# Mutating a minibinder against a cyanobacterial DNA helicase

A loop tyrosine sits at the middle of this site on the target, a DNA 5'-3' helicase from Cyanobacteriota. A valine and a methionine follow it, with leucines from the N-terminal loop to one side and helical lysines to the other. The sequence shown may cover just one domain.

Target: MNNHLLPQNIEAEESILGGILLDPHAISRVADMLPNEAFYVMAHQQIYQAALDLYHKDQPCDFMTVKSWLKDHRIFTKVGGENKLTQLLDRTVSAVNIDRYATLVVDKYQRRLLINAAREIEELGYDTVTALPSVLEQSEEKLFKVTVDRKRPFSTSTYS

Starting minibinder, 65 residues: GVTIRKILDENGKPKYVEIVNEKGNPVVIDIGQDFDEEDKEWFREQMLKVDPDMTDEEFKALFDQ

None of these binders has been made or assayed; all structures and binding effects are predictions.

Three binder strands meet the target, the third through a backbone hydrogen bond between binder V28 and target M42. A binder loop and helix extend the interface around target K78. Each round mutates the parent, meaning the best design so far, and only an improvement replaces it.

## Round 1: K23N and Q33A

Both mutations fall in binder loops. K23 hydrogen bonds through its backbone to target R119, while Q33 rests on target G80 and hydrogen bonds to Q87. The pair is predicted to be tolerated, without benefit, so the parent stays.

N23 only grazes the target, and A33 has no lasting contact. Elsewhere, binder R5 gains a hydrogen bond to the target's N2 backbone, while the losses include the salt bridge from binder D30 to target K84. Neither replaced side chain seems essential.

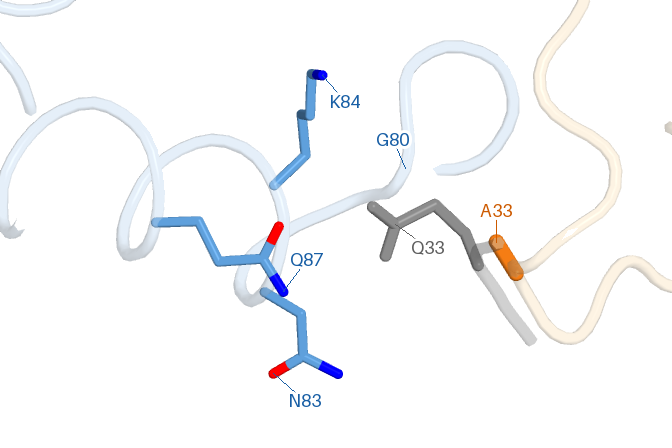
Q33A near target G80, N83, K84 and Q87, with the old side chain in gray, the new one in orange and target residues in blue. In every panel, a dashed line is a polar contact in that particular model; a bond that most other predictions lack is treated as absent in the text.

## Round 2: D30A

Binder D30, on the third strand, forms a salt bridge with target K84. Alanine here is predicted to impair binding and is dropped.

A30 merely brushes target A43, and the binder's first strand loses contacts with target H4, L5 and Y40, although binder Y16 gains target H44. Removing the charge probably matters, but the bridge also disappears in round 1 at no cost, so the loosened strand may contribute.

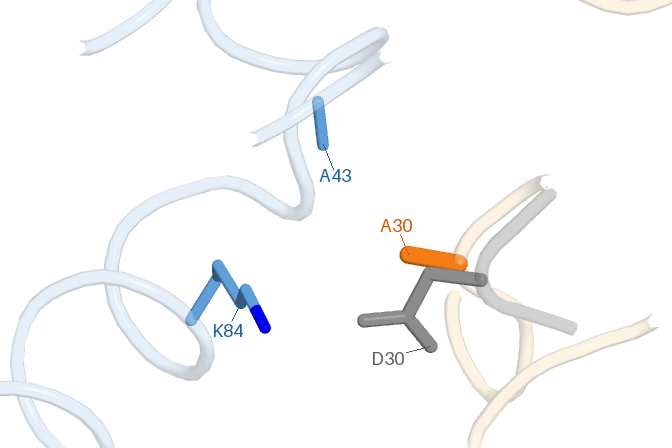
D30A beside target A43 and K84.

## Round 3: V28F and W42Y

Besides its backbone hydrogen bond, binder V28 sets its side chain against target Y40 and V41. W42, in the binder's first helix, lies against target M42 and K78. The double mutant is predicted to bind far worse, and the parent stands.

No reliable bound arrangement emerges. Phenylalanine may crowd the strand, or tyrosine may cover less of the target than tryptophan; this round cannot separate the two.

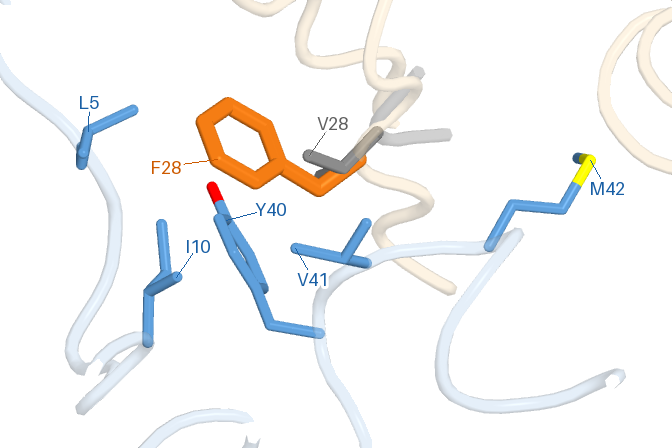
V28F among target L5, I10, Y40, V41 and M42.

## Round 4: D39A

In the binder's first helix, D39 touches target T77 and K78, hydrogen bonding to the former and forming a salt bridge with the latter. Predicted binding is about the same with alanine, and the parent is retained.

A39 still touches target K78, though binder F35 and F43 no longer do, and binder Q33 gains target K84. The aspartate's polar bonds may be worth little because water competes for the same groups.

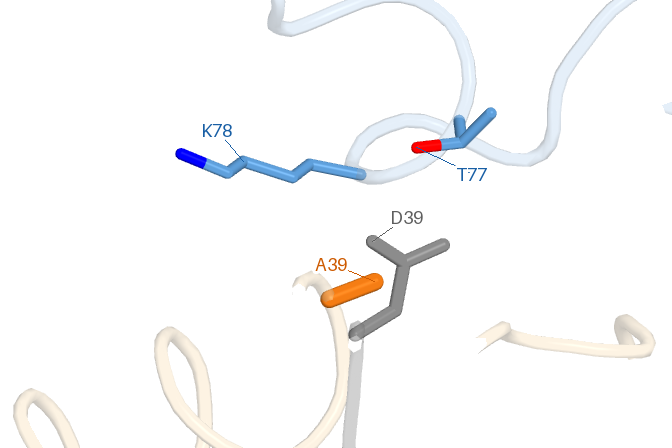
D39A beside target T77 and K78.

## Round 5: D30F

An aromatic ring replaces the binder carboxylate that pairs with target K84. This variant badly underperforms in silico and is discarded.

Its position on the target is uncertain. Since the penalty exceeds that of alanine, a bulky nonpolar ring probably adds a problem of fit to the loss of charge.

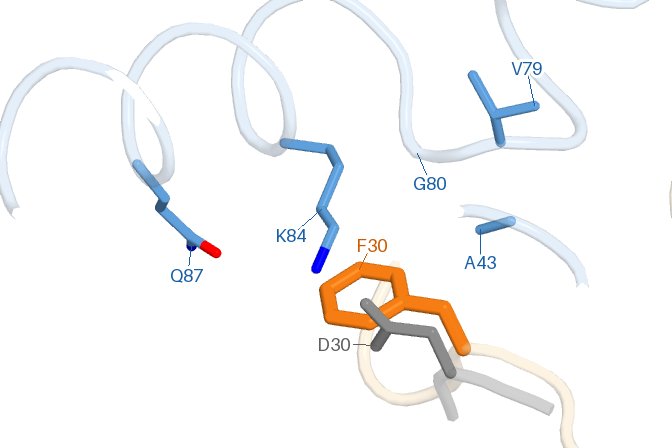
D30F with target A43, V79, G80, K84 and Q87.

## Round 6: V28W

Tryptophan replaces the binder valine that sits against target Y40 and V41. The mutation is predicted to be severely damaging, so valine stays.

The complex cannot be modelled with confidence, and this time position 28 alone is responsible. A plausible reason is that the backbone hydrogen bond to target M42 holds the strand too close to leave room for an indole ring.

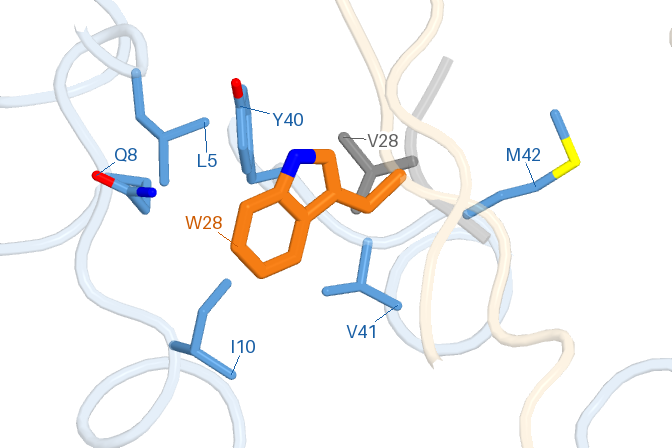
V28W among target L5, Q8, I10, Y40, V41 and M42.

## Round 7: R5Y and P26F

R5, on the binder's first strand, lies along target H4 and L5, and P26, on the third, touches target L6. Together the mutations are predicted to improve binding, and this variant becomes the parent.

Y5 covers target N3, H4 and L5. F26 keeps target L6 and reaches Y40 and R112. Binder I7 also gains target I10, while binder V20 eases away from L6. The rings probably bury more surface, though neither can be credited individually.

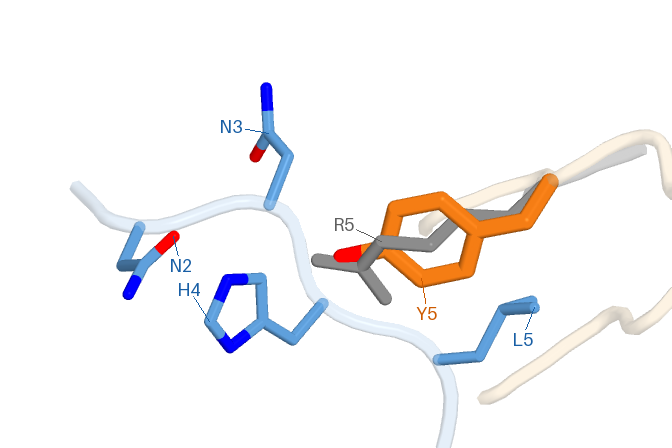
R5Y alongside target N2, N3, H4 and L5.

## Round 8: V28A

In the new parent, binder V28 still meets target Y40 and V41. Trimming it to alanine is predicted to be tolerated, but brings no gain and is not kept.

A28 gives up target V41 while retaining Y40 and the backbone bond to M42. Set beside the tryptophan result, this suggests that letting the backbones meet matters more than filling the space.

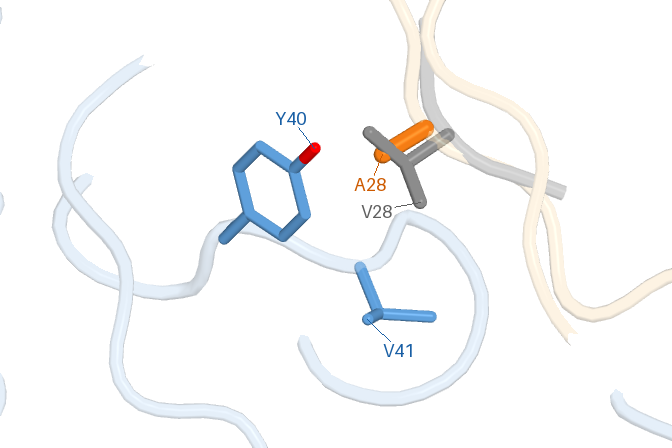
V28A beside target Y40 and V41.

## Round 9: V28I and F35N

Binder V28, against target Y40 and V41, grows by one carbon, and F35, a binder loop residue lying on target K78 and G80, becomes small and polar. The combination is predicted to impair binding greatly and is set aside.

There is no dependable structure from which to read contacts. Even isoleucine may be too large, but losing the ring over target K78 could equally be the cause.

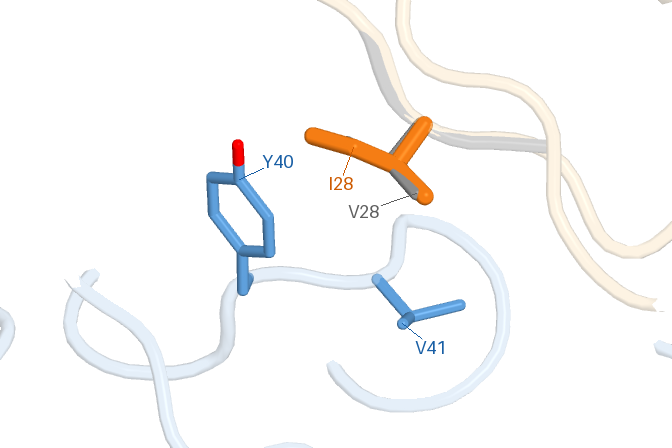
V28I next to target Y40 and V41.

## Round 10: E22K

This mutation reverses the charge of a binder loop residue whose backbone hydrogen bonds to target R119. It is predicted to leave binding essentially unchanged, and the parent remains.

K22 makes the same hydrogen bond. A contact made through the main chain plausibly depends little on the side chain's charge.

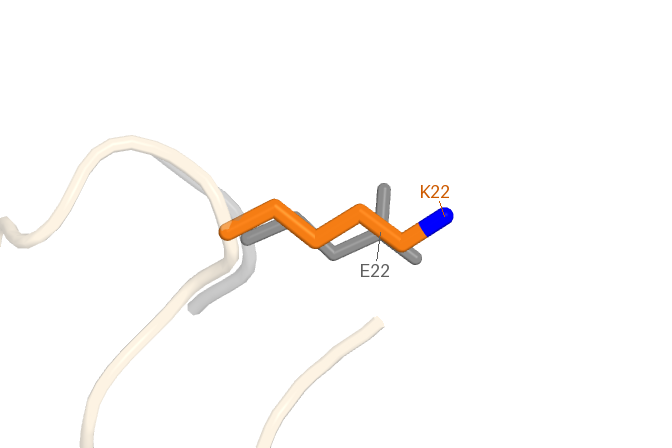
E22K, with no target residue near enough to be drawn.

## Round 11: G24R

Binder G24, on the third strand, only skims target N116 and R119. With arginine, the design performs about as well as the parent in silico, so glycine is retained.

R24 lies against target I115 and R119, which brings positive charges close together. The added contact and the repulsion may cancel; binder Q33 also loses its contact with target K84.

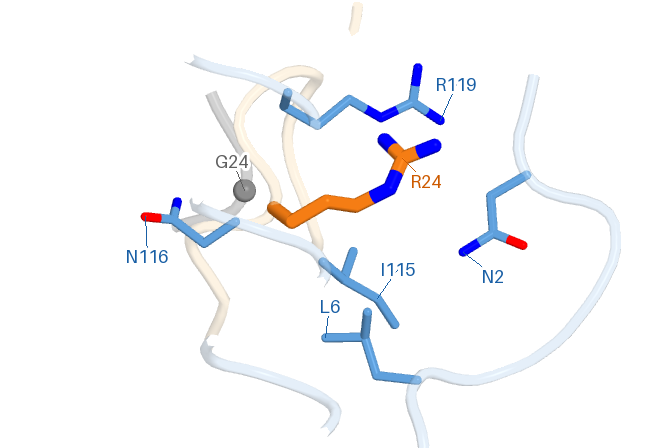
G24R with target N2, L6, I115, N116 and R119.

## Round 12: V28L and D30E

Two residues on the binder's third strand each lengthen: V28, which touches target Y40 and V41, and D30, which pairs with target K84. The variant is predicted to bind much worse and goes no further.

It has no trustworthy placement on the target. Both mutations preserve chemical character, so size or shape is the likely problem, at either position or both.

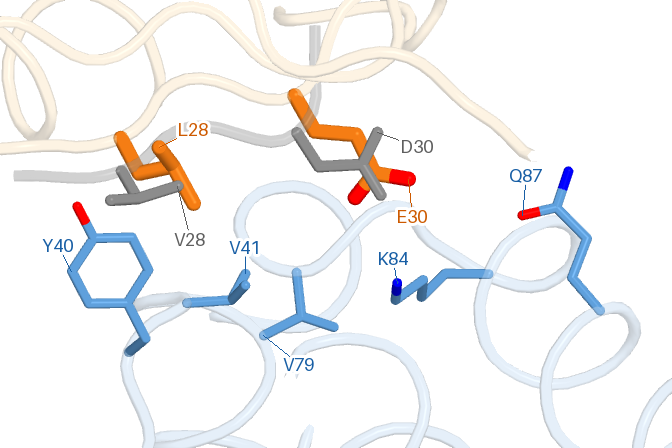
V28L and D30E with target Y40, V41, V79, K84 and Q87.

## Round 13: K15V and V28F

In this parent, K15 on the binder's second strand sits near the similarly charged target K84, and V28 rests on target Y40 and V41. The pair is predicted to be highly damaging, leaving the parent in place.

V15 makes no stable contact. F28 keeps the valine's contacts, including the backbone bond, and reaches target I10. However, binder I7 and Y16 both lose I10, and I7 also loses Y40. The ring appears to displace its neighbors, although K15V may share the blame.

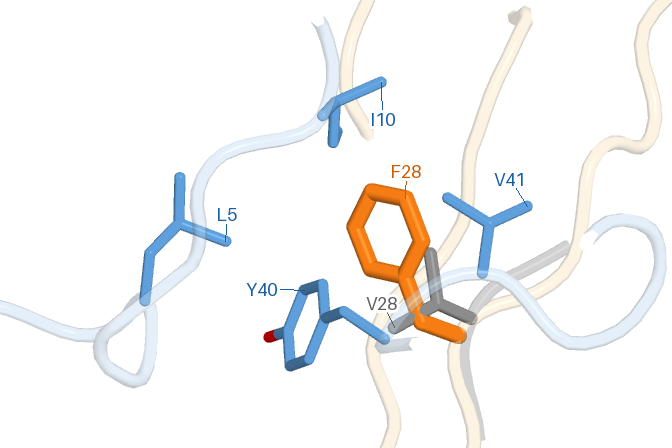
V28F with target L5, I10, Y40 and V41.

## Round 14: Y16V and V20F

On the binder's second strand, Y16 nestles against target I10 and V41 and hydrogen bonds to E14 and K84, while V20 hardly reaches target L6. The double mutant underperforms by a wide margin in silico and is dropped.

Its binding geometry is unresolved. Valine has neither the reach nor the hydroxyl of tyrosine, which could explain the result, but crowding by F20 cannot be excluded.

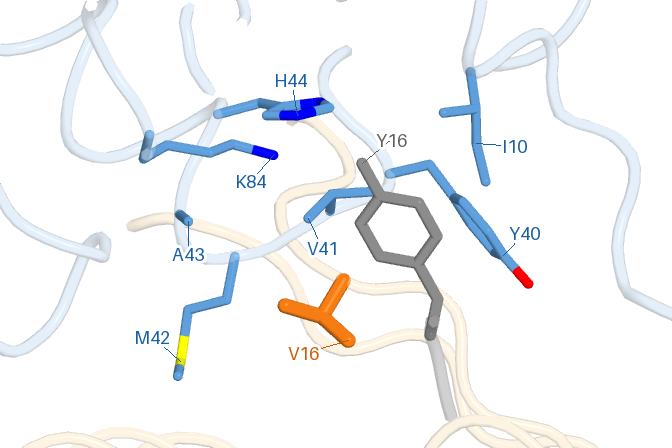
Y16V, with the variant laid onto the parent's pose, near target I10, Y40, V41, H44 and K84.

## Round 15: Y16D

Binder Y16, with its ring on target I10 and V41 and its hydrogen bonds to E14 and K84, now changes alone. Aspartate is predicted to impair binding severely, and tyrosine stays.

No convincing complex results. Aspartate probably leaves the nonpolar patch uncovered while bringing negative charge toward target E14, and nearby K84 apparently does not compensate.

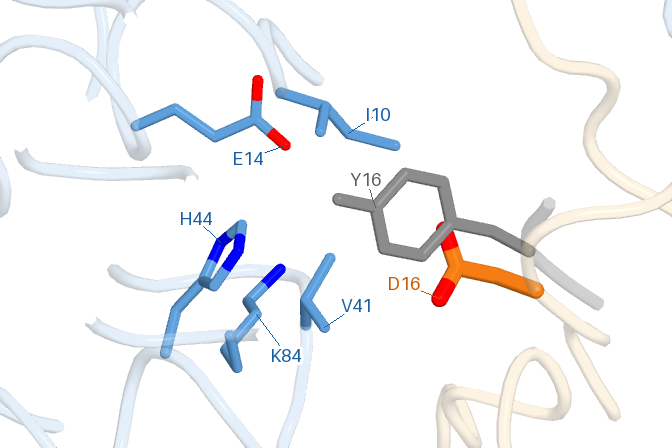
Y16D among target I10, E14, V41, H44 and K84.

## Round 16: F35Y

A hydroxyl is added to binder F35, the loop residue over target K78 and G80. The mutation is predicted to be advantageous and passes into the parent.

Y35 lies against target K78, no longer touches G80 and shows no new hydrogen bond, so the contacts do not explain the gain. A more polar ring may simply suit a position beside a lysine.

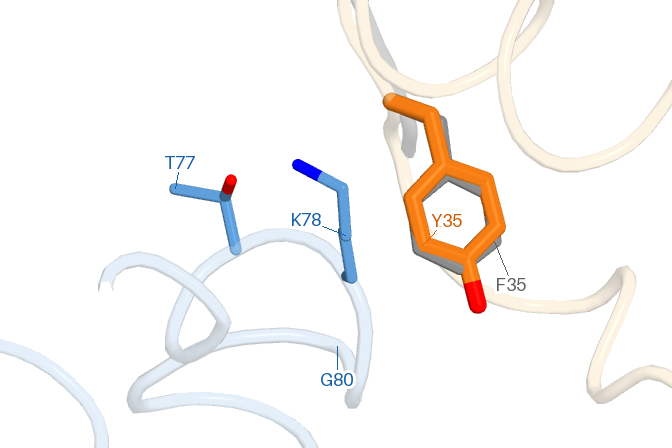
F35Y beside target T77, K78 and G80.

## Round 17: Y5R and Q33A

Binder Y5, now against target H4 and L5, reverts to arginine. Alanine replaces binder Q33, which touches target G80 and K84 and hydrogen bonds to N83 and Q87. The predicted effect on binding is about neutral, and the parent is kept.

R5 lies along target N3, H4 and L5 and hydrogen bonds to the backbone of N2 and N3, while A33 just grazes G80. This hints that P26F matters more than R5Y in round 7, though the accompanying Q33A prevents a clean comparison.

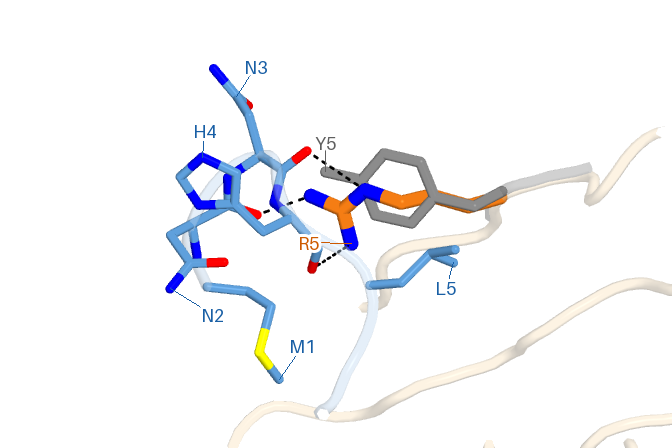
Y5R alongside target M1, N2, N3, H4 and L5.

## The design with R5Y, P26F and F35Y

The best design overall comes from round 16. It is predicted to bind far better than the starting design, and its interface is modelled with confidence.

Final sequence: GVTIYKILDENGKPKYVEIVNEKGNFVVIDIGQDYDEEDKEWFREQMLKVDPDMTDEEFKALFDQ

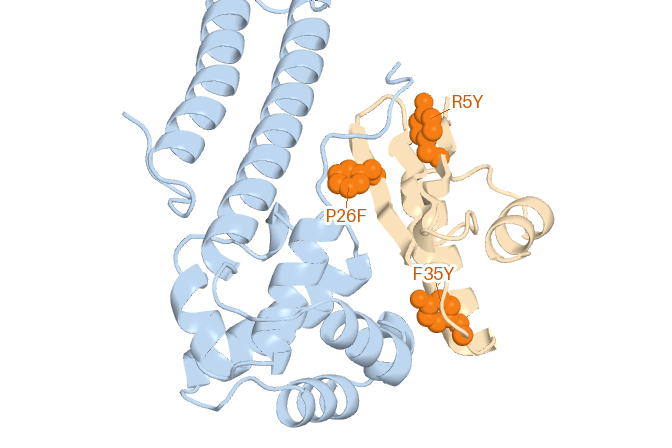
The whole final complex, with the target in pale blue, the binder in pale orange and the side chains that differ from the start as orange spheres.

## What this target wants from a binder

The predictions favor a binder strand held close to target Y40, V41 and M42, with a backbone hydrogen bond and a small side chain, valine or alanine, at position 28. They also favor tyrosine at binder position 16, combining cover for target I10 and V41 with hydrogen bonds to E14 and K84, and aspartate at binder position 30, facing target K84.

Around this core, the best predicted design has phenylalanine at position 26, over target L6, Y40 and R112, and tyrosine at 35, against target K78. Binder position 5 accepts tyrosine or arginine, and the mutations tried at 22, 23, 24, 33 and 39 make little predicted difference.

The predictions argue against shortening binder Y16, making D30 nonpolar or enlarging V28. Every variant with a larger residue at 28 is predicted to bind far worse, although only tryptophan is tested alone.